User: The target is a DsbA family protein from Streptomyces: MSDSTTAPASPVVLEAWFDLQCPDCFQALDDVRALREKYGDRLDVQLRHFPLAKHKHAYAAAQAAEEAFEQGKGWPYAEALLARTAELGERGEPVLMEVATELGLDAEEFDTALIDGRHLLTVDADEAEGKAIKVTGTPTYVVDGERLDGGQSQDGLRARIEEITDRLLGG
The starting binder is a nanobody, numbered sequentially along its chain: QVQLVESGGGLVRTGGSLRLSCAASGSIPGNNLMKWYRQAPGLQREWIATIAPNGRVKYASSVEGRFTGSRENEETVYLYLNNLEPEDTAVYYCEVFFRGTRDSYWGQGTQVTVSS

Predicted complex (target, then binder):
């Protein structure tokens, strides 16, 4: 027997390059939930920001999500916001605050973070990296260095992510 | 393990200046964000500045124009505090933030005290 019991495996990292005003990213949440359910702690799904220029409020939404992550409710915030992409597009910043309030976030700190720009450079860094790895639409996934474009119908996309993940986990 | 050490704090009179340093050690990915915060007695920690890998700096409005951040390299940043006022009295903290994992590491802080 040649296995090692002293070297815990690092989780497989799945980068989800999302625009939080993008309806296709809302549809992609079914896959994100299924993948989390299947792999648990063995898969780390990371939100990476790629706000598309055509979505007027996506940039602010990305900053808002980063504040929600700071307050410990990042994915619940992102998912709730994605359920309201049309409303976000029409109404803008009030929707960002409504979602924060609905989740019980610290509203005063959240509002301050939206005004003072503390997360702006985090979002800028994601956008720059996304462009460098040729992200051109959302959702886009990256796992094991392989970019998987999910901006169209997602037929088979989850299965491919699972195939790569299983290989990395030795399965 | 990442460790951060802030230095350069001290006692200064109103109108004075200080340079704070933050040095990180350990395995530091080159594409990190380094941030400055301060915490005055009885108040919540306040964000001051974020310094991007390329040296761009975003400042809180409360300090813009008086404080200047700079990055020497992936492990070391500075915060120049000018025209200090008693309200700037606080412990100043440095954080390194890794965007993908959202891991943060903090220093123990350096005290700045501004006397009238």
């Amino acid at each position: 027997m040649s296995d090692s019991t002293t070297a815990p495996a690092s989780p497989v990292v799945l980068e989800a390059w999302f625009d939080l005003q993008c309806p296709d990213c809302f549809q992609a949440l079914d896959d994100v939930r299924a993948l989390r359910e299947k792999y648990g702690d063995r898969l780390d799904v990371q939100l990476r920001h790629f706000p598309l220029a055509k979505h007027k409020h996506a940039y602010a939404a990305a900053q808002a999500a980063e504040e929600a992550f700071e307050q410990g409710k990042g994915w619940p915030y992102a998912e709730a916001l994605l359920a309201r992409t049309a409303e976000l597009g029409e109404r803008g910043e009030p929707v960002l605050m409504e979602v924060a309030t609905e989740l019980g976030l610290d509203a005063e700190e959240f509002d301050t973070a939206l005004i003072d720009g503390r997360h702006l450079l985090t979002v800028d860094a994601d956008e720059a990296e996304g462009k460098a790895i040729k992200v051109t639409g959302t959702p886009t996934y990256v796992v094991d260095g392989e970019r998987l474009d999910g901006g169209q119908s997602q037929d088979g996309l989850r299965a491919r992510i699972e195939e790569i993940t299983d290989r990395l986990l030795g399965g | 393990q990442v460790q951060l050490v802030e230095s350069g704090g001290g006692l200064v009179r109103t109108g004075g200046s200080l340079r704070l340093s933050c040095a990180a050690s350990g395995s530091i990915p080159g594409n990190n964000l380094m941030k400055w915060y301060r915490q005055a007695p009885g108040l919540q920690r306040e964000w001051i500045a974020t310094i991007a890998p390329n040296g761009r700096v975003k400042y809180a409005s409360s300090v813009e124009g008086r404080f200047t951040g700079s990055r020497e390299n992936e492990e070391t940043v500075y915060l120049y505090l000018n025209n200090l006022e008693p309200e700037d009295t606080a412990v100043y903290y440095c954080e390194v933030f890794f965007r993908g994992t959202r891991d943060s590491y903090w220093g123990q802080g350096t005290q700045v005290t501004v006397s009238s």
Where do they meet?

Reply: The site spans target helices bearing E66, F69, E70, L121, T122, D126 and E129, strand residues including Q46 to R48, and loop residues G117 and R118. The nanobody's L33, T50 and K58 lie against L121, while its CDR3 arginines, R99 and R102, pair with D126 and E66. All structures and outcomes here are computed, not measured. Each candidate is compared with the reference, the best design so far.

User: What is the net effect of F97E+R102V on binding?

Reply: A large predicted loss, with no reliable pose. In CDR3, F97 only grazes the target, but R102 pairs with E66, hydrogen-bonds to the L47 backbone and rests against F69. Valine cannot supply those polar contacts, and glutamate adds negative charge near E66. Either change could be responsible.

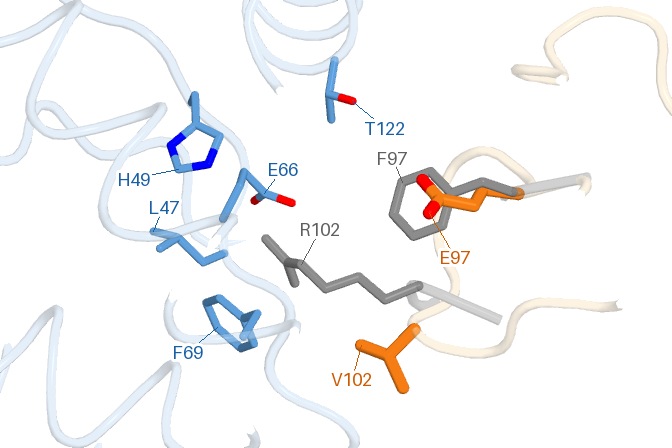
F97E+R102V on the reference pose near target L47, E66 and F69, with old side chains gray, new ones orange and target residues blue. In every panel, a dashed line is a polar contact in that particular model; the description keeps to bonds found in a majority of the models.

User: Does the nanobody bind better with G100T?

Reply: No, it is predicted to bind worse, and its placement becomes uncertain. The backbone of G100, in CDR3, hydrogen-bonds to target Q46. A branched threonine may restrict the loop's shape there.

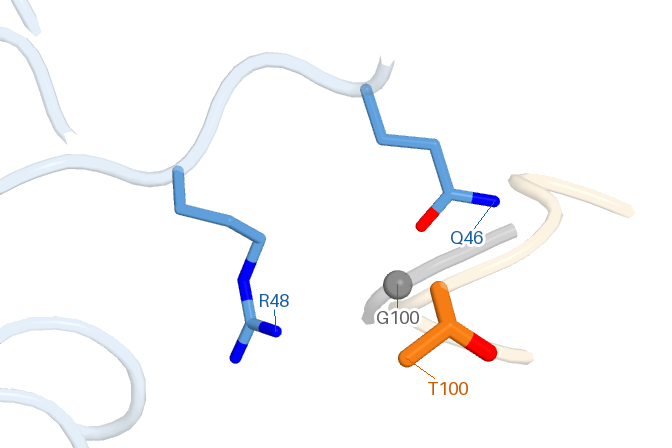
G100T beside target Q46 and R48.

User: Does T50Y+R102K help or hurt?

Reply: It hurts badly in the prediction, leaving no dependable pose. Tyrosine may crowd the spot where CDR2's T50 meets target L121. Lysine keeps R102's charge but lacks its broad, hydrogen-bonding tip. The two effects cannot be separated.

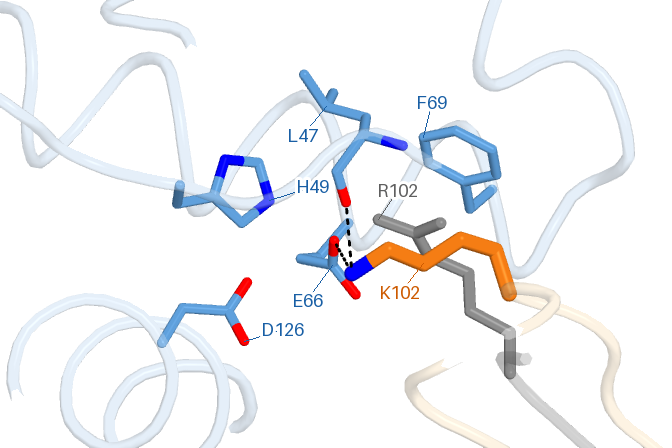
R102K near target L47, E66 and F69.

User: Does V57R improve binding?

Reply: No, predicted binding is far worse, without a settled pose. V57 in CDR2 only brushes target L121, so the contacts do not explain a loss this large.

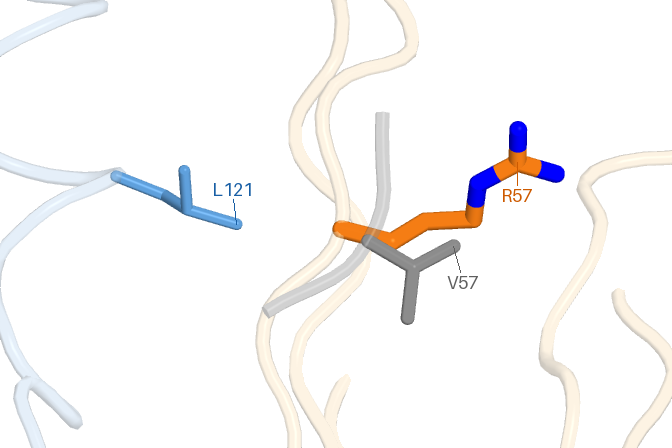
V57R beside target L121.

User: Does K58A+G100A impair binding?

Reply: No, it greatly improves predicted binding and becomes the reference. In CDR2, K58 lies against target G117 and L121, and alanine keeps the L121 contact. A100 loses the hydrogen bond to Q46. Elsewhere, the binder's A52 now meets L121, and its E95 approaches the like-charged E70. Removing the long lysine may let CDR2 settle against the leucine, but neither change can be credited alone.

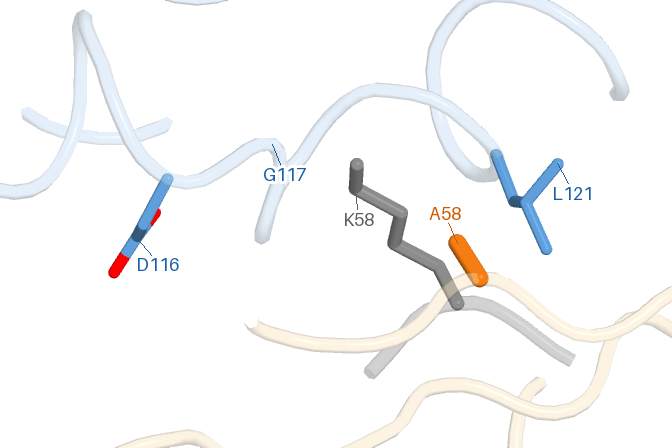
K58A near target D116, G117 and L121.

User: Does R56D+A100G confer improved recognition?

Reply: Yes, predicted recognition improves, and this becomes the reference, retaining A58. CDR2 position 56 gives up its salt bridge to target D124 but stays against L121. The restored G100 lightly touches Q46 and R48, while the binder's R99 loses a hydrogen bond to the L47 backbone and some packing against D126. These contacts do not explain the gain, though the D124 bridge appears dispensable.

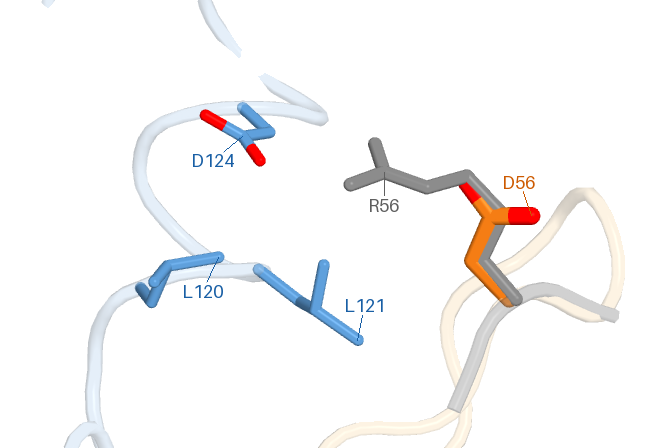
R56D near target L120, L121 and D124.

User: What is the net effect of F97V?

Reply: A predicted gain, so V97 joins D56 and A58 in the reference. The phenylalanine only skims target E66 and T122, and valine makes no lasting target contact. The smaller side chain may help CDR3 settle, but that is an inference.

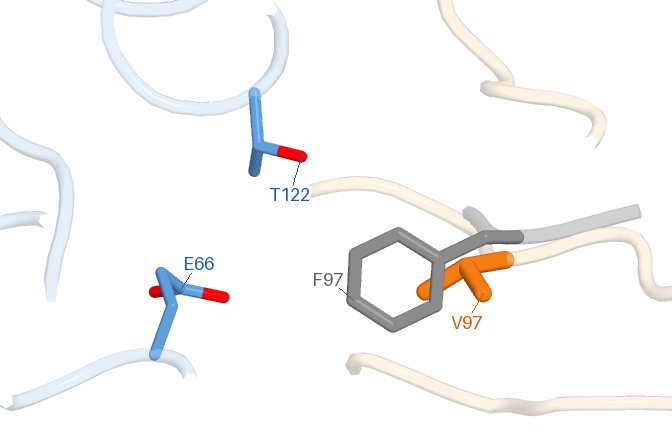
F97V near target E66 and T122.

User: Is binding better with A58S?

Reply: No, it is predicted to be far worse. Both side chains sit against target L121. Serine probably pays for putting a hydroxyl against a hydrophobic surface that suits alanine's methyl group.

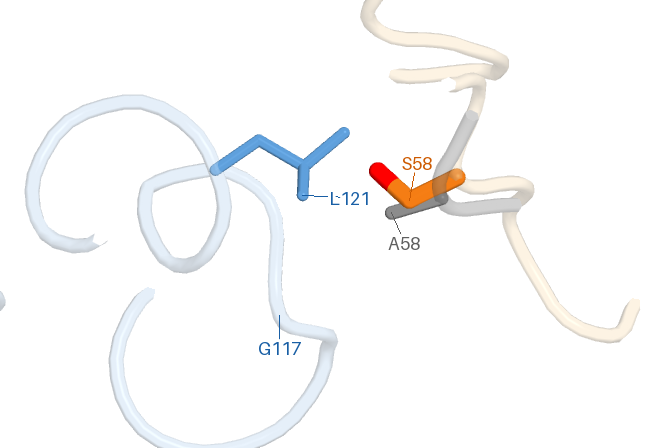
A58S beside target G117 and L121.

User: Does G100F help or hurt?

Reply: It hurts predicted binding severely. Where glycine makes only glancing contact, the ring lies against target R48, but the nanobody shifts. Its N31 loses a hydrogen bond to E129, L33 leaves L121, and P53 leaves A125. The added bulk seems to gain a local contact at the expense of the wider fit.

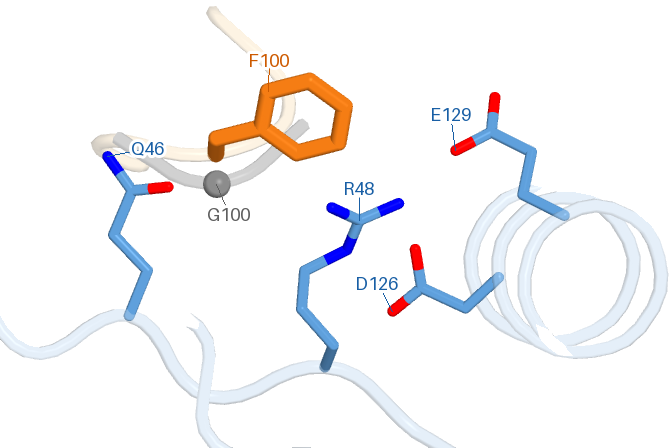
G100F near target Q46, R48, D126 and E129.

User: Does E95D+R99Y improve binding?

Reply: No, the modelled binding is much worse, and no clear pose emerges. In CDR3, R99 bridges target E66 and D126 and leans on T122, and neutral tyrosine cannot form those salt bridges. Aspartate at 95 keeps the negative charge that lies near E70 in the reference. Losing the arginine is a plausible cause, though this pair does not isolate it.

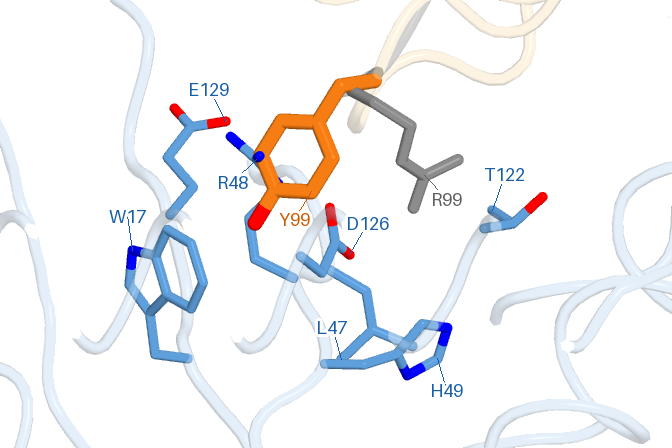
R99Y on the reference pose near target R48, T122 and D126.

User: Does T50R impair binding?

Reply: Yes, predicted binding is heavily impaired, with no trustworthy pose. In the reference, T50 hydrogen-bonds to the backbone of target R118. Arginine is probably too long for this spot, and size may also count against the earlier tyrosine.

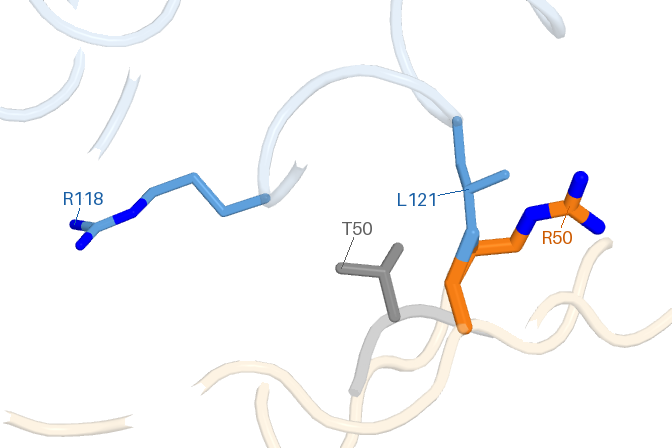
T50R beside target R118 and L121.

User: Does N31I confer improved recognition?

Reply: No, predicted recognition worsens sharply. N31 in CDR1 hydrogen-bonds to target E129, whereas isoleucine has no side-chain donor and hardly reaches it. The binder's P53 also loses contact with A125, suggesting that the hydrogen bond steadies this edge of the interface.

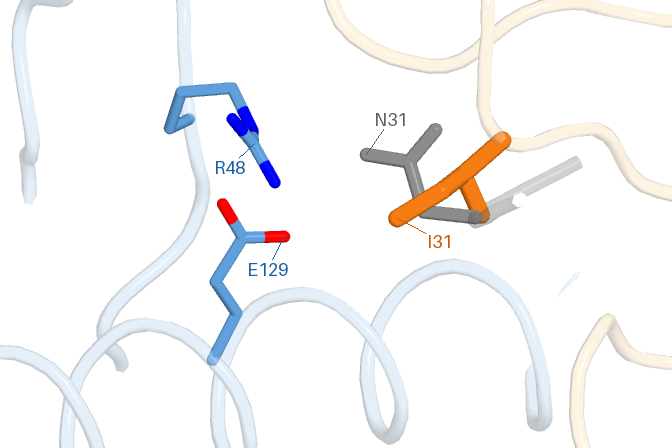
N31I near target R48 and E129.

User: What is the net effect of G100A on its own?

Reply: A large predicted loss. A100 makes a backbone hydrogen bond to target Q46, which the reference glycine only brushes, but N31 loses its bond to E129 and P53 parts from A125. Even a methyl group seems to disturb the fit. This suggests that K58A drives the earlier K58A+G100A gain and that restoring glycine contributes to the next, although the backgrounds differ.

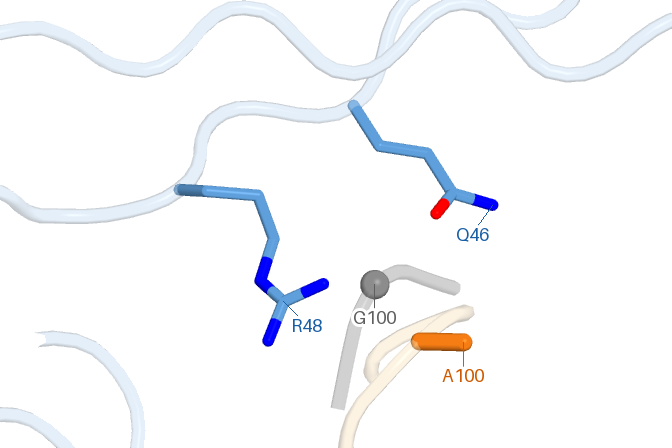
G100A beside target Q46 and R48.

User: Does the nanobody bind better with R99L?

Reply: No, far worse in the prediction, and it finds no convincing pose. Leucine removes the positive charge close to target R48, but also the salt bridges to E66 and D126. With the tyrosine result, this suggests that the bridges outweigh any repulsion.

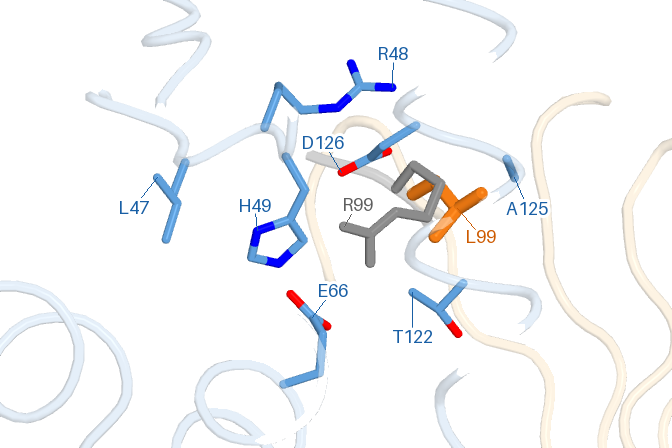
R99L on the reference pose near target R48, E66 and D126.

User: Does L33F+T101G help or hurt?

Reply: It hurts predicted binding, and the nanobody docks differently. L33 in CDR1 rests against target L121 and T122, whereas F33 meets G117 and L120. CDR3 position 101 trades faint contacts with target D44 and Q46 for faint ones with Y59 and L120. Either a bulkier ring or a looser loop could cause the move.

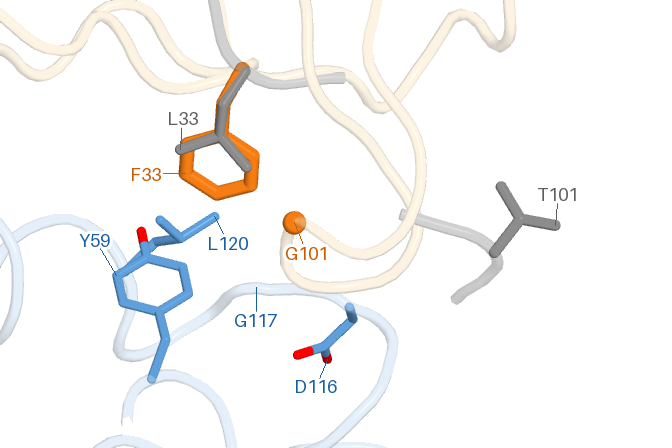
L33F+T101G near target Y59, G117 and L120, with the reference laid onto the candidate's pose.

User: Which design is best overall, and what does this target want?

Reply: The best carries R56D+K58A+F97V, with glycine at 100. It has a confidently modelled interface and is predicted to bind far better than the starting design: QVQLVESGGGLVRTGGSLRLSCAASGSIPGNNLMKWYRQAPGLQREWIATIAPNGDVAYASSVEGRFTGSRENEETVYLYLNNLEPEDTAVYYCEVVFRGTRDSYWGQGTQVTVSS

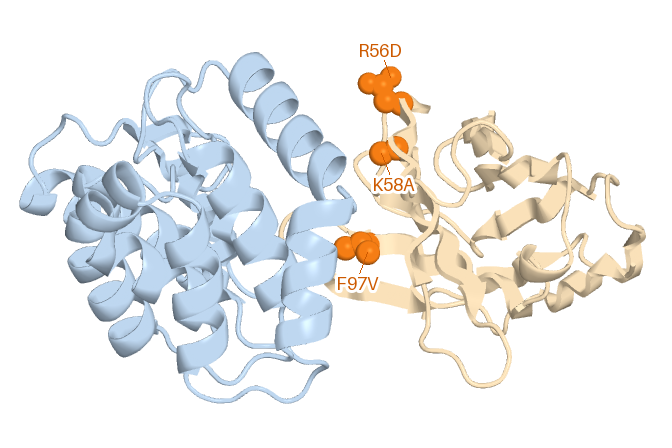
The final complex, with the target pale blue, the binder pale orange and side chains that differ from the start as orange spheres.

The predictions favor a close fit around target L121, made by the binder's L33, A52, D56 and A58, with W47 covering target D116 to R118. Position 58 does best with a small, nonpolar side chain, and 50 with a compact threonine that bonds to the R118 backbone.

They also favor positive charges facing the target's acids. R99 bridges E66 and D126, K35 pairs with E70, and R102 reaches E66, L47 and F69, although R102 is only ever changed alongside another residue. At the edge, a hydrogen-bond donor at 31 serves E129, while P53 rests on A125. Within CDR3, valine beats phenylalanine at 97, and glycine is preferred at 100.

The changes to avoid, by these predictions, are bulk at 50 or 100, arginine at 57, a hydroxyl at 58, a hydrophobic residue at 31, and loss of the charge at 99.